# Minibinder substitutions against an Ogataea Roadblock/LAMTOR2 domain-containing protein

Target sequence: MLNSKNISNLLSQVLNPVPEITSSKPFSISLLSTSSKKPLVSCFQNTLEEDTKGDDNDFLNTGITPSDNLRIMSLTSLKAWEQRAKSEYDWLVIRFNSYYIYLYKINDEYLVMLCCDLQYPKVLAIKKLEKLSEAMKDKL

Starting binder: ESLLDKFLKKARKVAEEAKKKGITLTKEVSSSEDEDDPDMEPPTYTLSGEKVSDLELMLALFVLFNDN

Folding the sequences together gives this model.
């Protein structure tokens, strides 16, 4: 029994800042379905000031919105997950110019996608995702 | 025929143009050996390009994986 409000609360806890360790913070976190190939629950950092829908007109200028970016990120992440060399890894990290995408396995049906600054410590991100995975197994 | 097909066609065009600008894909082995099992720690994949935006990089990666 998947309760989206409970899942959203768990996901949003990963976005909480940890100022004792770092001043950087995650941008977003999403629960992805490997079977339906789409995000089921997404949480965004509340103080995002970057609005790409109006300023991203040179690229996919057909009215691209933040939700369209989420769809693109999710599809790319799921493809990368399928291509992880058929290995037994529980997580994968992809670095772009300005941010990381962390992918962490919950089970065969669900994958978590965390997006954060390059300055966000890798160990912290993985520790949070490990704790999230443990908590979500009780809810799935 | 669908809007998804139009999107994919545009995405492939953007990805091809982005590749002409210069995209580097590298596979970085984790610098930490404290896990005691290097086979258990996945590599970090890095996509970069000086004149390529992160959205363009992501689309290029999607097309690369989709076509393979």
């Amino acid at each position: 029994m998947l309760n989206s409000k409970n899942i959203s609360n768990l996901l949003s806890q990963v976005l909480n800042p940890v100022p004792e360790i770092t001043s950087s913070k995650p941008f977003s976190i999403s629960l992805l379905s490997t079977s339906s190939k789409k995000p089921l629950v997404s949480c965004f950092q509340n103080t995002l000031e970057e609005d790409t829908k109006g300023d991203d007109n040179d690229f996919l200028n057909t009215g691209i919105t933040p939700s369209d970016n989420l769809r693109i990120m999710s599809l790319t992440s799921l493809k990368a997950w399928e291509q992880r060399a058929k290995s037994e890894y529980d997580w994968l990290v992809i670095r772009f110019n300005s941010y990381y995408i962390y992918l962490y396995k919950i089970n065969d049906e669900y994958l978590v996608m965390l997006c954060c600054d390059l300055q966000y410590p890798k160990v912290l991100a993985i520790k949070k995702l490990e704790k999230l995975s443990e908590a979500m197994k009780d809810k799935l | 025929e669908s809007l998804l097909d139009k999107f994919l066609k545009k995405a492939r065009k953007v990805a091809e143009e982005a590749k002409k600008k210069g995209i580097t894909l590298t596979k970085e082995v984790s610098s930490s050996e404290d896990e005691d099992d290097p086979d258990m720690e996945p590599p970090t994949y890095t996509l970069s390009g000086e004149k390529v935006s992160d959205l363009e990089l992501m689309l290029a990666l999607f097309v690369l994986f989709n076509d393979n």

All structures and binding effects here were computed, and would need confirming by experiment.

## Val14 to Ala, Pro42 to Ala, Asp54 to Gly

Engineered into the starting binder, these substitutions were predicted to loosen binding greatly, and no reliable bound structure emerged. Val14 had made no lasting target contact, Pro42 had rested on target Tyr89 and Trp91, and Asp54 had hydrogen-bonded to target Asn97 and Ser98. Glycine may have destabilized the second helix, but no substitution could be singled out. The starting binder remained the working design.

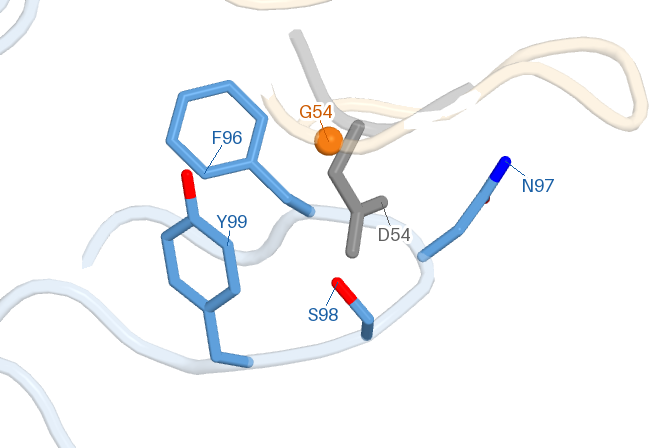
Asp54 to Gly, with the old side chain gray, the new residue orange and target Phe96, Asn97, Ser98 and Tyr99 blue. Throughout, dashed lines are the polar contacts of just the one model drawn; only those that persist from model to model count as bonds in the text.

## Asp54 to Thr, Leu55 to Ile

This design's predicted grip neither tightened nor loosened, and it was not kept. Thr54 touched only target Tyr99, giving up aspartate's hydrogen bonds, while Ile55 exchanged target Phe59 for Asn69. New hydrogen bonds from binder Thr44 and Leu47 may have compensated.

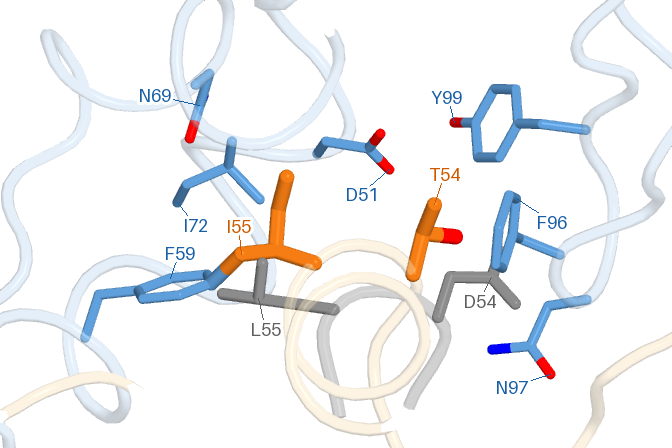
Asp54 to Thr and Leu55 to Ile, near target Asn69, Ile72 and Tyr99.

## Pro42 to Gly

Gly42 versus the working design: predicted stronger, and carried forward. In the binder's second strand, glycine only grazed target Tyr89 and Trp91, where proline had packed. Binder Glu41 lost its salt bridge to target Lys122, but binder Met40 reached target Val123, Ile126 and Lys127. A more flexible backbone may have let the preceding loop settle there.

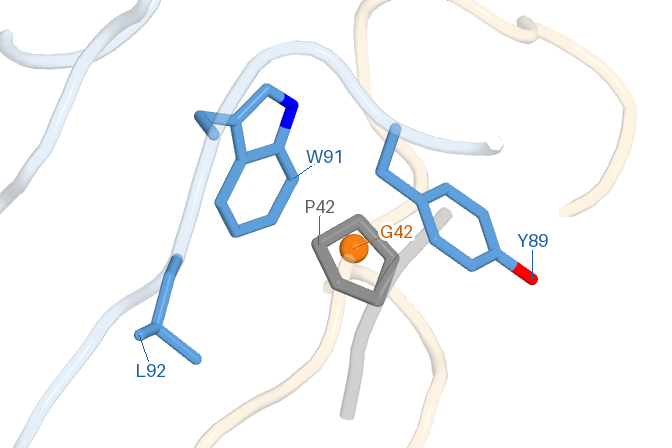
Pro42 to Gly, beside target Tyr89 and Trp91.

## Glu33 to Lys, Tyr45 to Phe, Phe65 to Val

Introduced together, these substitutions preserved predicted binding and were not retained. Loop position 33 had no persistent target contact either way. Phe45 kept the strand's backbone hydrogen bonds and added packing on target Ala80, Arg84 and Ile94, while the smaller Val65 lost target Ala80. Gains and losses may have cancelled.

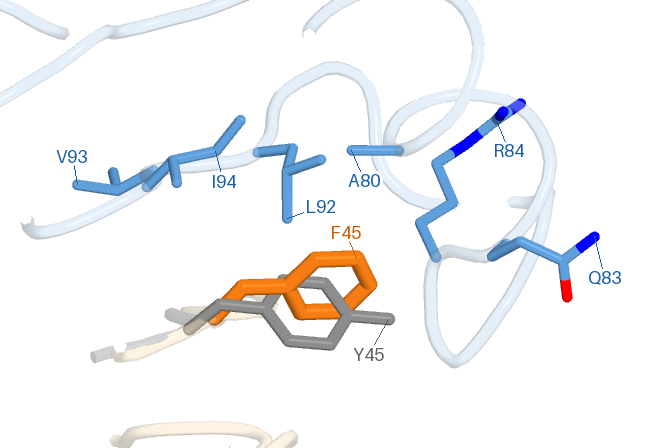
Tyr45 to Phe, among target Ala80, Arg84, Leu92 and Ile94.

## Glu41 to Leu, Gly42 to Glu

The modelled grip of this design loosened, so it was dropped. Leu41 still lay against target Tyr89 but lacked the backbone hydrogen bond to target Trp91, which Glu42 now packed against. Losing glycine's flexibility may have hurt, though neither substitution was tested alone.

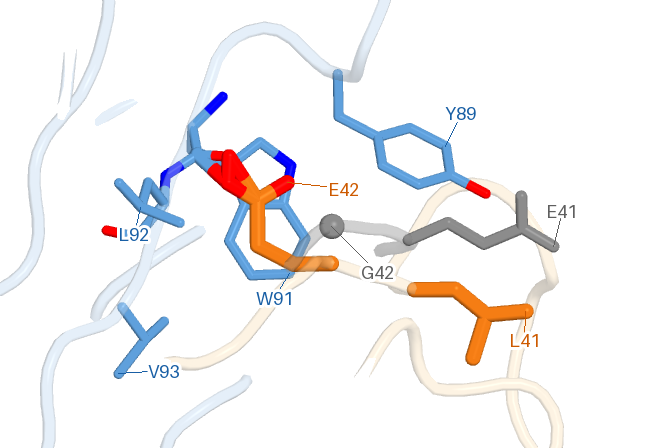
Glu41 to Leu and Gly42 to Glu, near target Tyr89 and Trp91.

## Met58 to Ile

Ile58 versus the working design: predicted weaker, and rejected. From the second helix, methionine had reached target Ile72, Met73, Thr76, Phe96 and Tyr99; isoleucine met only Phe96. Branching close to the backbone probably suited this largely hydrophobic pocket poorly.

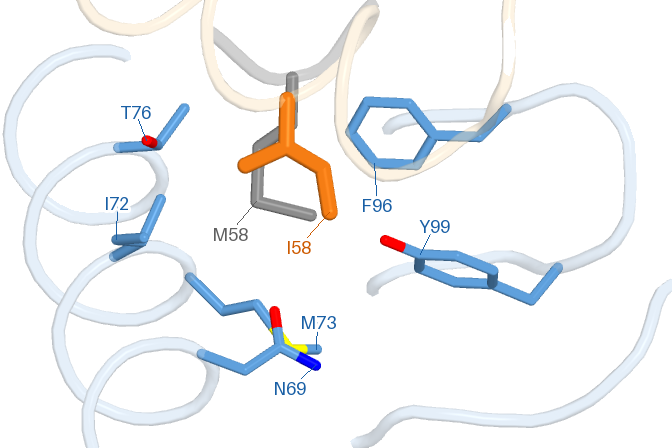
Met58 to Ile, facing target Ile72, Met73, Thr76, Phe96 and Tyr99.

## Asp37 to Gln, Phe62 to Asp

Built into the working design, this pair loosened predicted binding and was discarded. Loop residue Gln37 packed on target Val123, whereas aspartate had brushed Lys127. Asp62 formed a salt bridge with target Lys79 but gave up phenylalanine's packing on Leu75 and Thr76. The charge pair probably did not repay that loss.

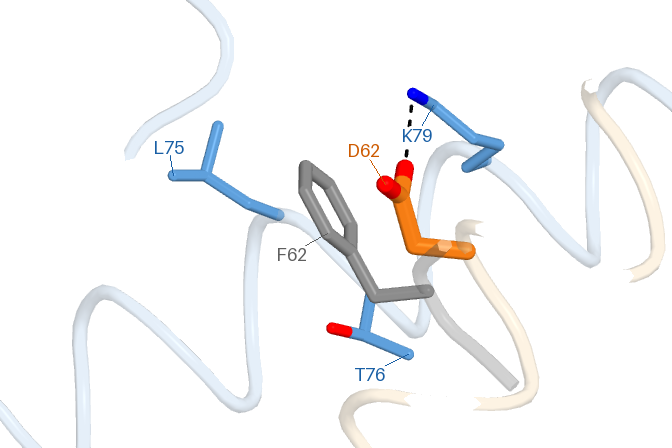
Phe62 to Asp, near target Leu75, Thr76 and Lys79.

## Met58 to Leu, Phe62 to Leu

The computed grip tightened, and both leucines entered the working design. Unlike isoleucine, Leu58 retained target Ile72, Met73 and Thr76 alongside Phe96. Leu62 still covered target Leu75 and Thr76, though not Lys79, and binder Phe7 gained target Asp68 and Arg71. Leucine favors helices, and the pair may have seated the binder more closely; their separate contributions were unknown.

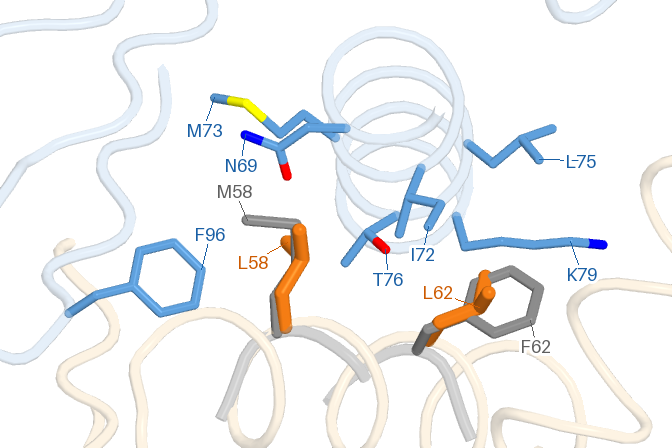
Met58 to Leu and Phe62 to Leu, against target Ile72, Met73, Leu75, Thr76 and Phe96.

## Met40 to Val, Gly42 to Asp

This pair versus the working design: predicted far weaker, with no dependable bound structure, and not kept. Met40 had packed on target Val123 and Ile126, while Gly42 had only skimmed the target. Shortening the former or constraining the latter could have been responsible, but no new contacts were available to judge.

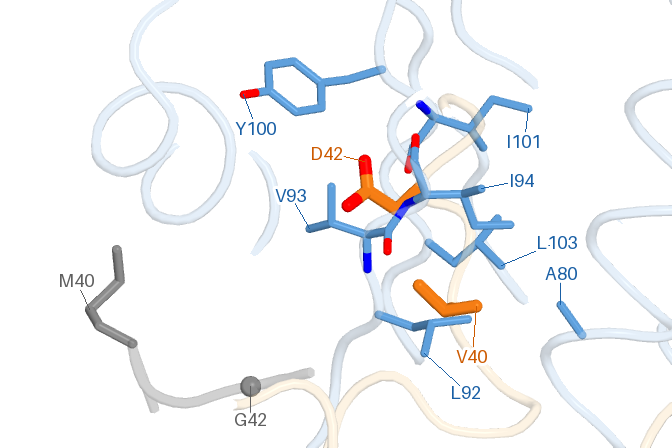
Met40 to Val and Gly42 to Asp, laid onto the earlier design's pose, with target Leu92, Val93 and Ile94 among the residues drawn.

## Leu4 to Met, Leu58 to Glu, Leu59 to Phe

Added to the working design, these substitutions were predicted to loosen binding and were set aside. Met4 made fuller contact with target Leu75, and Phe59 added target Ile64. Glu58 hydrogen-bonded to target Thr76 and Tyr99 but lost packing on Ile72, Met73 and Thr76. A charge in that hydrophobic pocket was the likeliest cost.

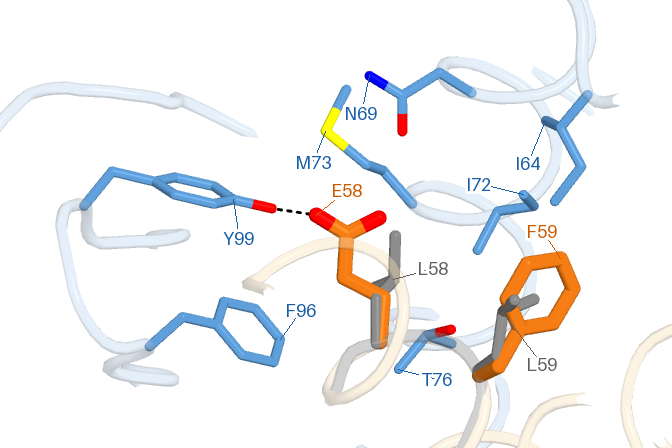
Leu58 to Glu and Leu59 to Phe, near target Ile64, Ile72, Thr76, Phe96 and Tyr99.

## Leu61 to Asn

The predicted grip of the Asn61 design loosened sharply, so leucine stayed. From the second helix, Leu61 had packed on target Thr76 and Ile94, bridging a helix and a strand. Asparagine merely brushed Thr76. The polar amide probably left a hydrophobic gap poorly filled.

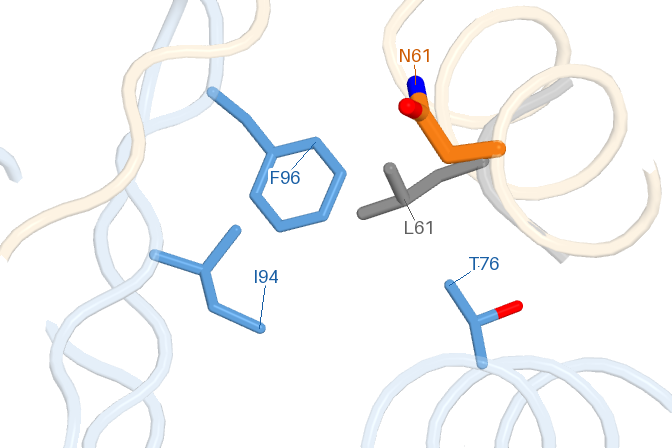
Leu61 to Asn, near target Thr76, Ile94 and Phe96.

## Asn66 to Phe

Phe66 versus the working design: predicted weaker, and not adopted. Near the end of the second helix, asparagine had both touched and hydrogen-bonded to target Lys79. Phenylalanine kept only the packing, suggesting that a polar group better suited this charged neighbor.

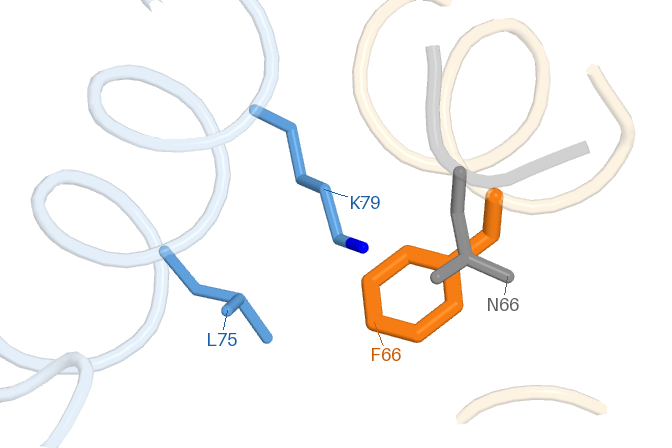
Asn66 to Phe, beside target Leu75 and Lys79.

## Thr44 to Val

Engineered into the working design, Val44 tightened predicted binding and was kept. Threonine had packed on target Val93 and hydrogen-bonded to Lys122; valine only lightly touched these and Trp91. Neighboring binder Pro43 gained target Trp91. The contacts did not clearly explain the improvement, though valine's preference for strands may have helped.

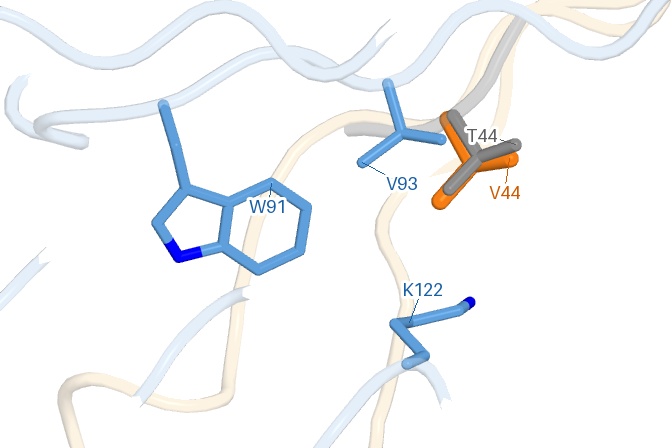
Thr44 to Val, near target Trp91, Val93 and Lys122.

## Met40 to His

The His40 design's computed grip loosened, and it was dropped. Methionine had lain across target Val123, Ile126 and Lys127, whereas histidine held only Ile126. Nearby, binder Asp37 lost a salt bridge to target Lys127, and binder Asp39 a backbone hydrogen bond to target Trp91. The polar ring may have unsettled the loop.

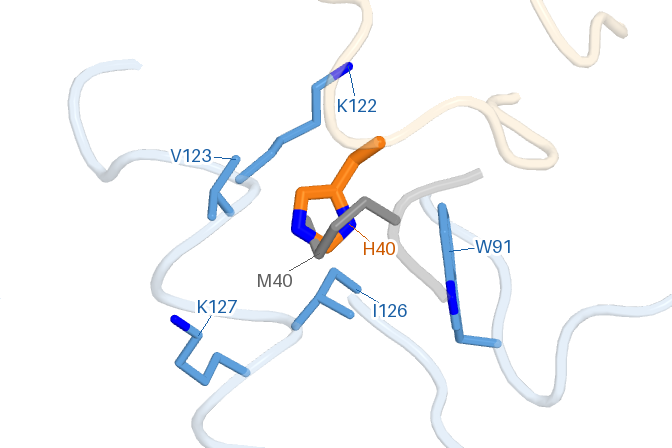
Met40 to His, near target Val123, Ile126 and Lys127.

## Phe7 to Trp

Trp7 versus the working design: predicted weaker, and rejected. From the first helix, phenylalanine had contacted target Asp68, Arg71, Ile72 and Leu75. Tryptophan gained Ile64 but lost Arg71 and Leu75, so the larger ring probably fitted that helical face less well.

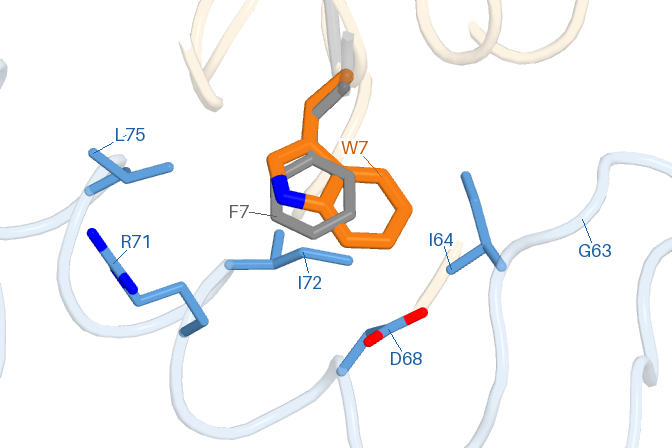
Phe7 to Trp, among target Ile64, Asp68, Arg71, Ile72 and Leu75.

## Met40 to Leu, Pro43 to Ile, Leu47 to Ile

Together, these substitutions tightened predicted binding and were carried forward. Leu40 made only slight contact with target Trp91 and Ile126, so methionine's broader packing appeared dispensable. Ile47 kept leucine's contacts with target Arg95 and Phe96. Ile43 added packing on target Arg84 and a backbone hydrogen bond with Trp91. Unlike proline, isoleucine has a backbone NH to donate, which plausibly extended the strand pairing, although this substitution was not isolated.

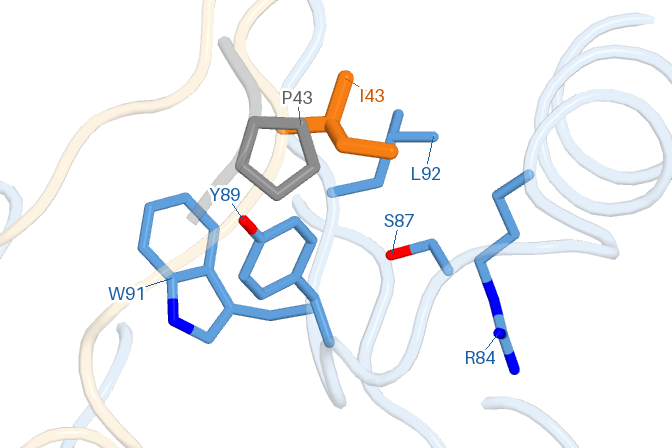
Pro43 to Ile, beside target Arg84, Tyr89, Trp91 and Leu92.

## The resulting binder

The best design overall had a confidently modelled interface and was predicted to bind far better than the start. It carried Leu40, Gly42, Ile43, Val44, Ile47, Leu58 and Leu62.

Final sequence: ESLLDKFLKKARKVAEEAKKKGITLTKEVSSSEDEDDPDLEGIVYTISGEKVSDLELLLALLVLFNDN

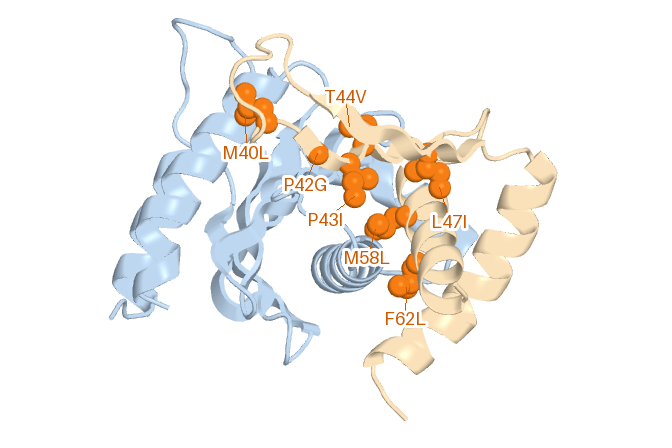
The whole final complex, with the target pale blue, the binder pale orange and side chains differing from the start as orange spheres.

## What the target wants from a binder

The predictions favored a binder strand at positions 43 to 47, paired through its backbone with target Trp91, Val93 and Arg95. Strand-forming side chains suited it: valine at 44 and, within a combined design, isoleucine at 43 and 47. Glycine was favored at 42; every design placing alanine or an acidic residue there fared worse, though each carried other substitutions.

They also favored a hydrophobic face on the second helix, with leucines at binder positions 58, 61 and 62 covering target Ile72, Met73, Leu75, Thr76, Ile94 and Phe96. Around it, the preferred binder residues were phenylalanine at 7, polar asparagine at 66, and methionine or leucine at 40. Binder Asp54 hydrogen-bonded to the target's Asn97 and Ser98 loop, although threonine was tolerated alongside Ile55.

The predictions argued against polar or charged side chains on the hydrophobic face, above all asparagine at 61, even where they offered new hydrogen bonds or a salt bridge. They also disfavored isoleucine at 58, tryptophan at 7, histidine at 40 and phenylalanine at 66.